Researcher: The target is a Knr4/Smi1-like domain-containing protein from Bacteroidota, possibly just one domain of it, and the binder is a 65-residue minibinder.

Target sequence: MENVFFINNDLKFKGNKSTLTQEDILKNISFAFQGQKDFVLFYTLYNGVIFPYGAFFYRDSFYEVSSNDYNFLDVGAFFEISNSNNSIEKMWESLREDLRTKEIASKYFPFGNDSSGNLYCIESKSGIVVYFTHENPKDITEVAPSFLDFCNKIQGAMR

Starting binder: MSMSVEELREMLDEAREIADDVEELLEEHPPRKGDSVLYNMAYMVLDNMVEALRFLVEENEEEEE

The two are predicted to dock like this:
Amino acid sequence: MENVFFINNDLKFKGNKSTLTQEDILKNISFAFQGQKDFVLFYTLYNGVIFPYGAFFYRDSFYEVSSNDYNFLDVGAFFEISNSNNSIEKMWESLREDLRTKEIASKYFPFGNDSSGNLYCIESKSGIVVYFTHENPKDITEVAPSFLDFCNKIQGAMR
Amino acid sequence: MSMSVEELREMLDEAREIADDVEELLEEHPPRKGDSVLYNMAYMVLDNMVEALRFLVEENEEEEE
Repeated sequence: MENVFFINNDLKFKGNKSTLTQEDILKNISFAFQGQKDFVLFYTLYNGVIFPYGAFFYRDSFYEVSSNDYNFLDVGAFFEISNSNNSIEKMWESLREDLRTKEIASKYFPFGNDSSGNLYCIESKSGIVVYFTHENPKDITEVAPSFLDFCNKIQGAMR
Repeated sequence: MSMSVEELREMLDEAREIADDVEELLEEHPPRKGDSVLYNMAYMVLDNMVEALRFLVEENEEEEE
């Protein structure tokens, strides 16, 4: 089956083979959002992904980034849809239970992280991928217009 | 990577031990409700490291055999 998500030649990834159906995926994600078909397709192929050789993302792939804002991000992993401690629902539940992040959890769901534990999330309805840090939970950063766009621009080497 | 398979195994063993200790501590001393975000963020990073090291060990063992 052809990988349409991680298309950069320098990117090496390890995706866990998925046994999830579309129904399994959709009942775990309570939001409807644009680009949801690509998210569902992804999780029918891979249920969790890691990048043993590193993964990098530059915001200026999609947005103008001002001189006083950061451009470079790293990508750590994509979470599982499962009952495990390394799952989308486990992280999402944690966000709902914390008063500092409860508002975030009502608008976004987490699907991945960076090497510091900061989160990549998808915005309800719009499907925009955003970046959230625990230091500044109210300062949400838009990083890609869609889940597919985000995946397509992950690189295996730094500029 | 310039690391030997043996060095990668040592890193994997150390990372796995830390992950097991953290998981055990979280089970014995669960964080207060509303404080779990940081602990879960840290655990997920640690789990990612263990899985990446396991993959690298396996890849390098296949090359050296």

What is the site like?

Modeller: A target helix presents K90, M91, S94 and L95, near strand residues L119 and F132 and the loop residue H134. Further along come polar N85, N86, N113 and S115, then a patch formed by I50, P52, Y53 and K14. The binder lays its second helix across them. All structures and outcomes here are computed, with binding judged from a predicted interface and never measured.

Researcher: Each step is made on the running best and compared with it. What does F55->M do?

Modeller: It comes out behind in the prediction. F55, late in the second helix, rests against the target's K14, P52 and Y53. With methionine, the binder has no reliable placement. A flat ring probably suits proline and tyrosine better than a flexible chain does.

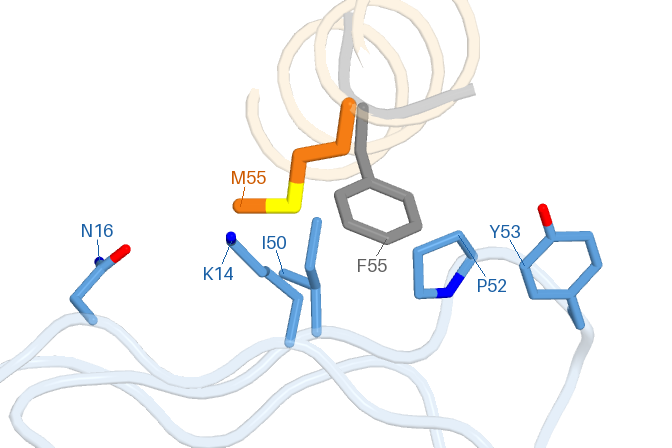
F55->M near target K14, P52 and Y53, with the old side chain gray, the new one orange and target residues blue. Dashes in these pictures mark polar contacts in a single prediction; the description keeps to bonds found in a majority of the models.

Researcher: And V37->F, early in that helix?

Modeller: That is expected to hurt. Valine nestles against the target's S94, L95 and D98, and phenylalanine leaves the pose uncertain. The compact shape may matter as much as the hydrophobicity.

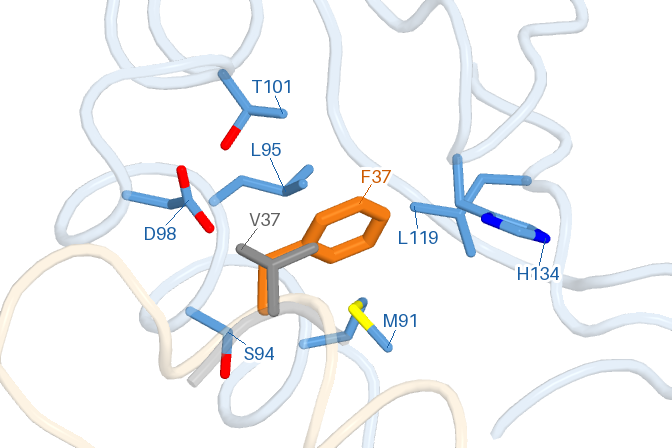
V37->F beside target S94, L95 and D98.

Researcher: How does V45->Y fare?

Modeller: It falls behind in the prediction. V45, in mid-helix, touches the target's S115. Tyrosine gives no dependable complex, perhaps because there is little room against that loop.

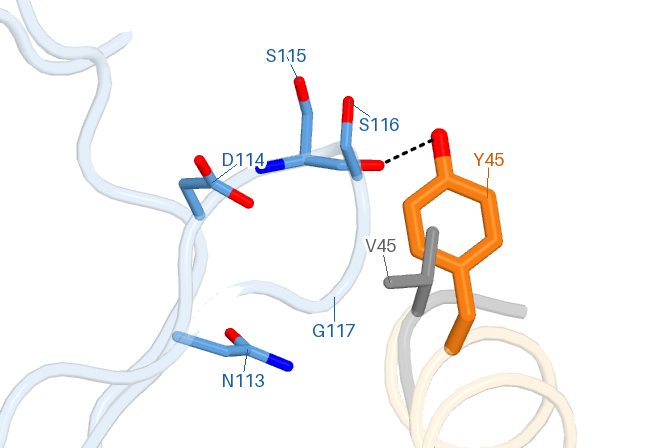
V45->Y with the target stretch from N113 to G117.

Researcher: What about K33->I/V45->F/A52->Y/E59->R?

Modeller: Together they are expected to hurt. Binder loop residue K33 grazes the target's E97. On the second helix, V45 meets S115, A52 meets P52, and E59 brushes Y53. The mutant cannot be placed with confidence. Two new rings could crowd the interface, but no single mutation can be blamed.

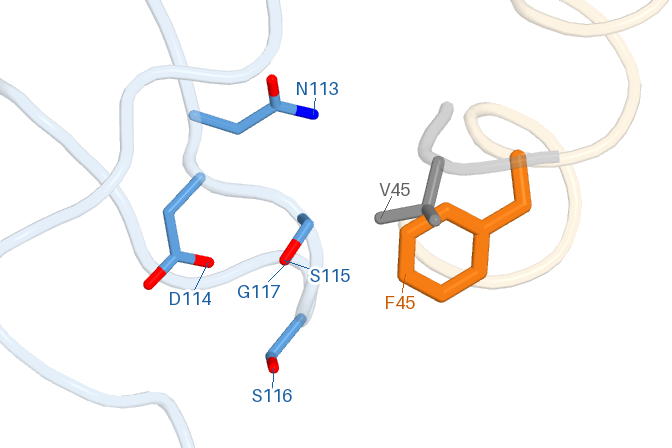
V45->F near target N113, S115 and G117.

Researcher: What happens with V37->Y?

Modeller: It comes out behind in the prediction. Valine's fit against target S94, L95 and D98 gives way to an uncertain pose. Adding a hydroxyl evidently does not make the ring suit this spot.

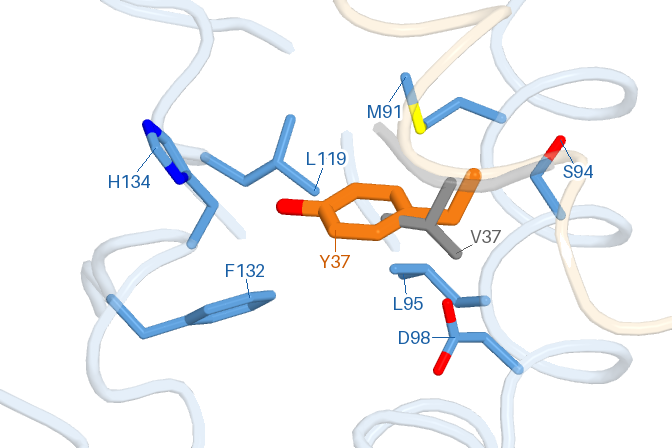
V37->Y among target M91, S94, L95 and D98.

Researcher: And N40->Q, in the second helix?

Modeller: This comes out far ahead in the prediction and becomes the running best. Asparagine lies against the target's M91 and hydrogen-bonds to S94. Glutamine, one carbon longer, bonds to the backbone of N85 while lying along K90, M91 and S94. Binder Y43 also gains N86, though M41 loses L119 and F132, and M44 loses K90. The extra reach probably lets the amide tie the target's loop and helix to one binder side chain.

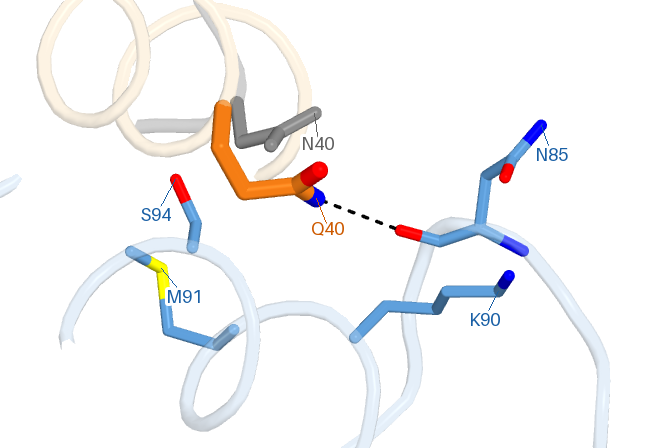
N40->Q with target N85, K90, M91 and S94.

Researcher: What does M41->A do next door?

Modeller: It is expected to hurt. Methionine contacts the target's M91 and H134, whereas alanine meets only G117. Lost nonpolar packing may be the cost in this particular binder.

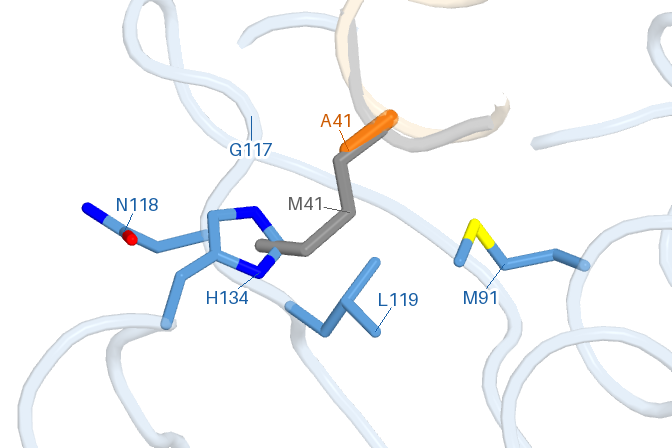
M41->A near target M91, G117 and H134.

Researcher: How about R32->G, in the loop between the helices?

Modeller: It moves ahead in the prediction, so the running best now carries Q40 and G32. Arginine has no lasting contact with the target, and glycine only skims E97. Meanwhile L26, on the binder's first helix, comes to rest on target N85. Glycine's backbone freedom may let the loop settle differently, since its own contact explains little.

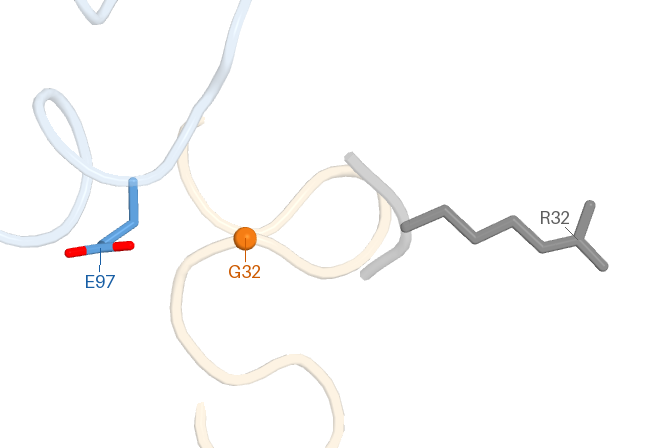
R32->G near target E97, with the old binder laid onto the new pose.

Researcher: And M41->Y?

Modeller: It comes out level in the prediction and is not kept. Tyrosine retains target M91 and H134 and adds L95 and L119. Hydrogen bonds appear from binder E27 to N85 and from Q40 to S94, but binder V37 loses L95 and L38 loses H134. The ring seems partly to take over its neighbours' packing.

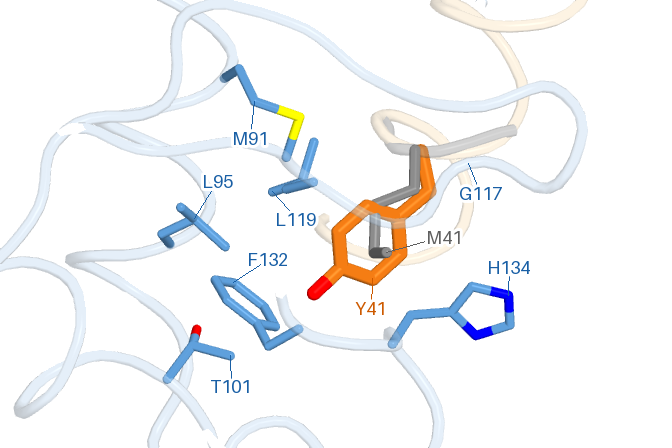
M41->Y among target M91, L95, L119 and H134.

Researcher: What comes of V37->W/M41->E/D47->E/L56->G, all on the second helix?

Modeller: The set is expected to hurt badly. Tryptophan extends valine's contacts to target M91 and T101 and hydrogen-bonds to D98, so a large ring can be placed here in this combination. E41 gives up M91 and bonds to H134. E47 still touches N86 but lacks aspartate's hydrogen bond. G56 abandons leucine's contacts with P52 and Y53, and binder V45 and A52 lose their partners too. A charge near nonpolar surface and a glycine in a helix are plausible costs, but they cannot be separated.

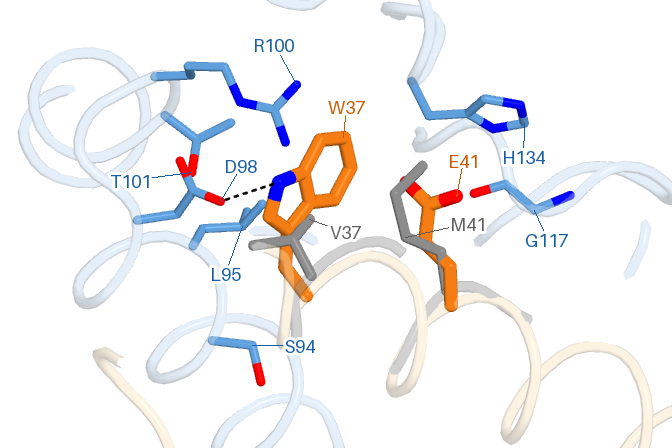
V37->W/M41->E near target L95, D98, T101 and H134.

Researcher: And Q40->K/A52->P/F55->Y/E59->S, on the same helix?

Modeller: That lands far behind in the prediction, without a trustworthy pose. It alters Q40's link to target N85, the contacts of A52 and F55 around P52, and a hydrogen bond that E59 makes to Y53 in the running best. Proline tends to break helices, though any of these mutations could contribute.

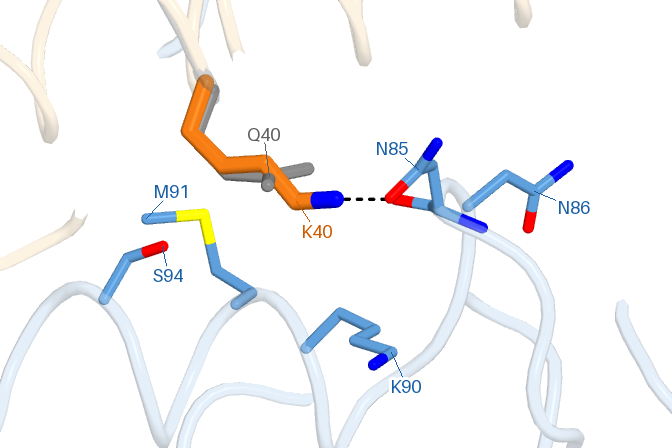
Q40->K with target N85, K90, M91 and S94.

Researcher: What does M41->A do with G32 present?

Modeller: This time it is expected to make little difference, and M41 stays. Alanine loses target M91 but keeps H134, while binder M44 gains S87 and N48 hydrogen-bonds to N86. Those adjustments may compensate. The need for a large side chain here seems to depend on the rest of the binder.

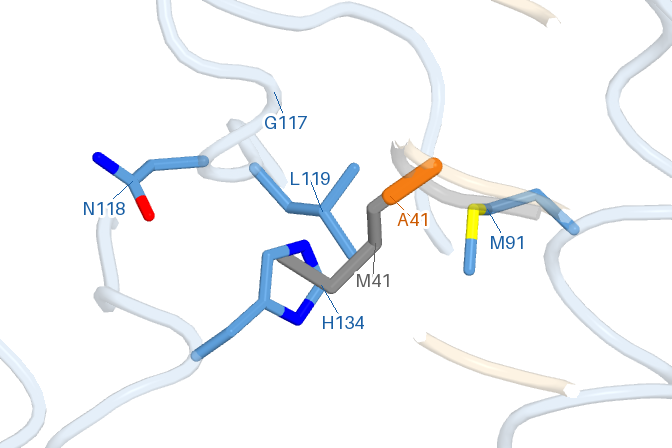
M41->A with target M91, L119 and H134.

Researcher: How does V37->S turn out?

Modeller: It is expected to hurt. Serine keeps target S94 and D98 and hydrogen-bonds to the latter, but lets go of L95 and H134. The salt bridge from binder D35 to target R100 also disappears. The new bond apparently cannot replace valine's nonpolar fit.

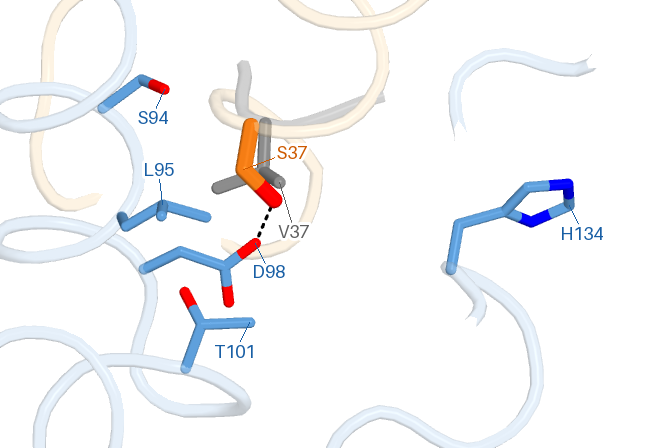
V37->S beside target S94, L95, D98 and H134.

Researcher: And G34->L, in the binder's loop?

Modeller: The prediction is about even, so G34 remains. Glycine lightly brushes target D98 and R100, while leucine finds no regular partner. Binder P31 gains S94 and the D35 salt bridge goes. A hydrophobic side chain presumably offers little with nothing to cover.

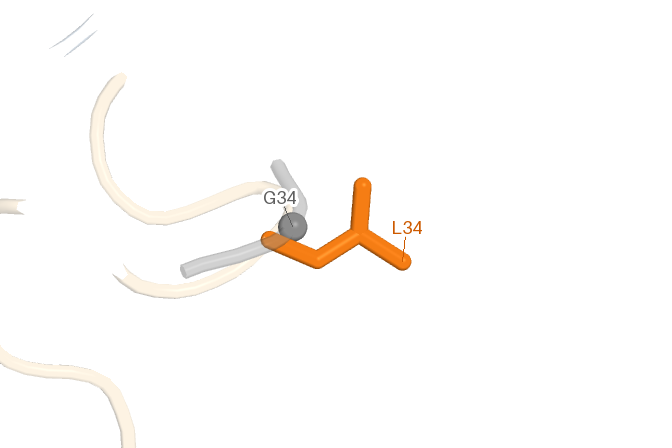
G34->L, with no target residue close enough to be drawn.

Researcher: What about L26->M, on the first helix?

Modeller: No real change is expected, and L26 stays. Either side chain leans on target N85. Binder E27 gains a hydrogen bond to N85 and P31 reaches S94, while D35 loses R100. This peripheral contact appears to accept either nonpolar shape.

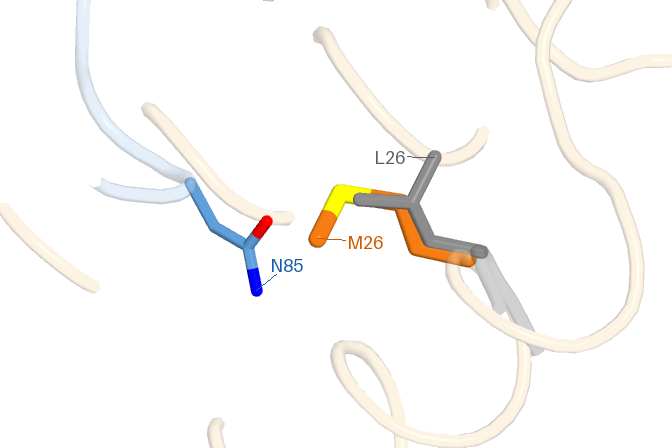
L26->M next to target N85.

Researcher: And G32->T?

Modeller: It drops behind in the prediction. Threonine loses glycine's faint touch on target E97. Binder L26 also parts from N85, P31 from E93, and D35 from R100. As both arginine and threonine trail glycine, the loop may need a backbone shape that a side chain discourages.

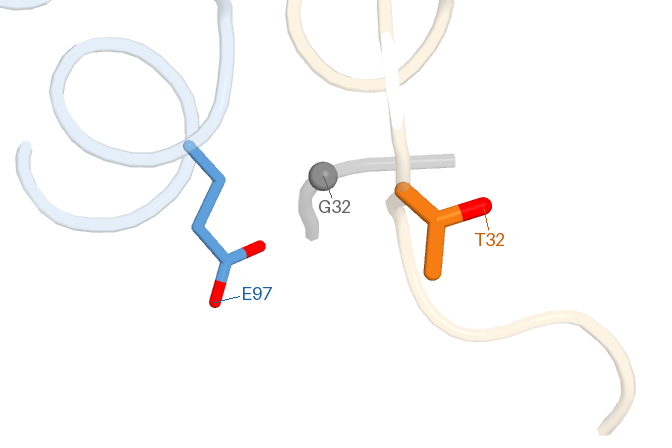
G32->T near target E97.

Researcher: What does S36->H/M41->Y/D47->V/A52->V do along the second helix?

Modeller: It comes out ahead in the prediction and becomes the running best. Where serine scarcely reaches target S94, histidine rests on it and forms a hydrogen bond, and binder Q40 now bonds to S94 too. Y41 again adds L95 and L119. V47 keeps contact with N86 without aspartate's hydrogen bond, and V52 covers I50 as well as P52, a good chemical match for valine. Binder L26 loses N85, D35 loses R100, and V37 loses L95. Since M41->Y alone is neutral, the gain probably needs at least one of the others, but which is unresolved.

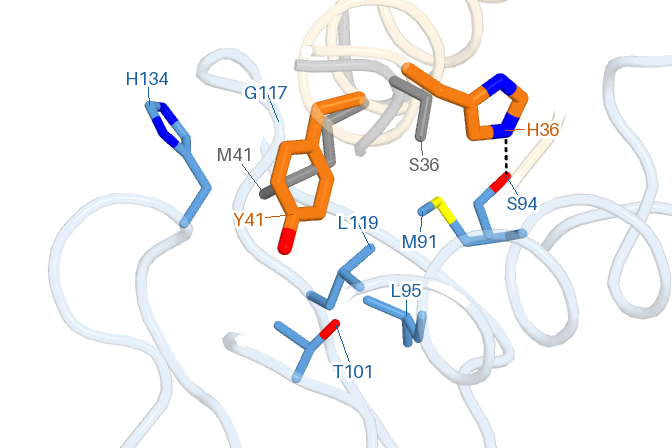
M41->Y/S36->H with target M91, S94, L95, L119 and H134.

Researcher: And L56->F, late in that helix?

Modeller: It finishes about level in the prediction and is not carried forward. Leucine now contacts only target Y53, and phenylalanine adds P52. The extra contact brings no evident benefit, perhaps because binder F55 and V52 already cover that proline.

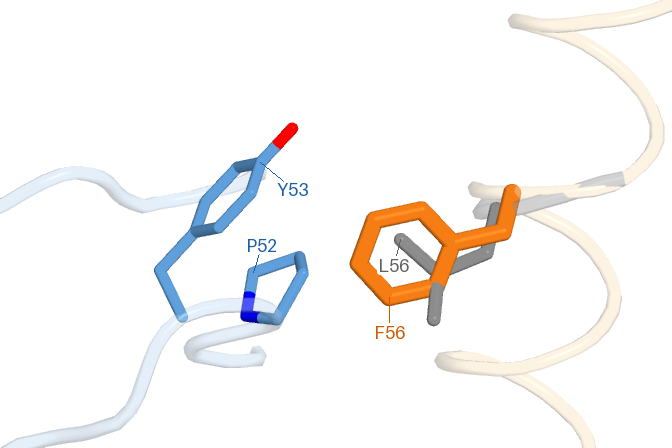
L56->F beside target P52 and Y53.

Researcher: Which design is best overall?

Modeller: The one carrying R32->G/S36->H/N40->Q/M41->Y/D47->V/A52->V. It comes out far ahead of the start in the prediction, with a confidently modelled interface.

Final binder: MSMSVEELREMLDEAREIADDVEELLEEHPPGKGDHVLYQYAYMVLVNMVEVLRFLVEENEEEEE

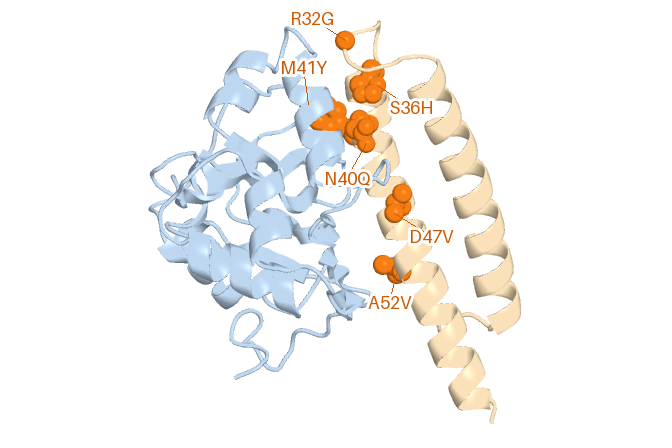
The whole final complex, with the target pale blue, the binder pale orange and side chains that differ from the start as orange spheres.

Researcher: So what does this target want from a binder?

Modeller: The predictions favor a helix that spans the site, with side chains sized to each patch. The clearest preference is glutamine at binder position 40, reaching the target's N85 backbone while lying on M91 and S94. They also favor compact valines at 37 and 45, phenylalanine at 55 against K14, P52 and Y53, and glycine at 32 in the preceding loop.

Binder H36, Y41, V47 and V52 are favored as a group. Position 41 accepts methionine or tyrosine over target M91 and H134, while alanine's effect depends on context. Binder M44 on target F79, N86 and M91, and N48 bonded to N113, persist in the modelled interface, but their importance is untested.

The predictions argue against aromatic rings at binder positions 37 and 45, serine at 37, threonine at 32 and methionine at 55. Proline or glycine within the binding helix looks risky, though the evidence comes only from combined mutations. Added contacts, as with Y41 or F56 alone, need not improve predicted binding.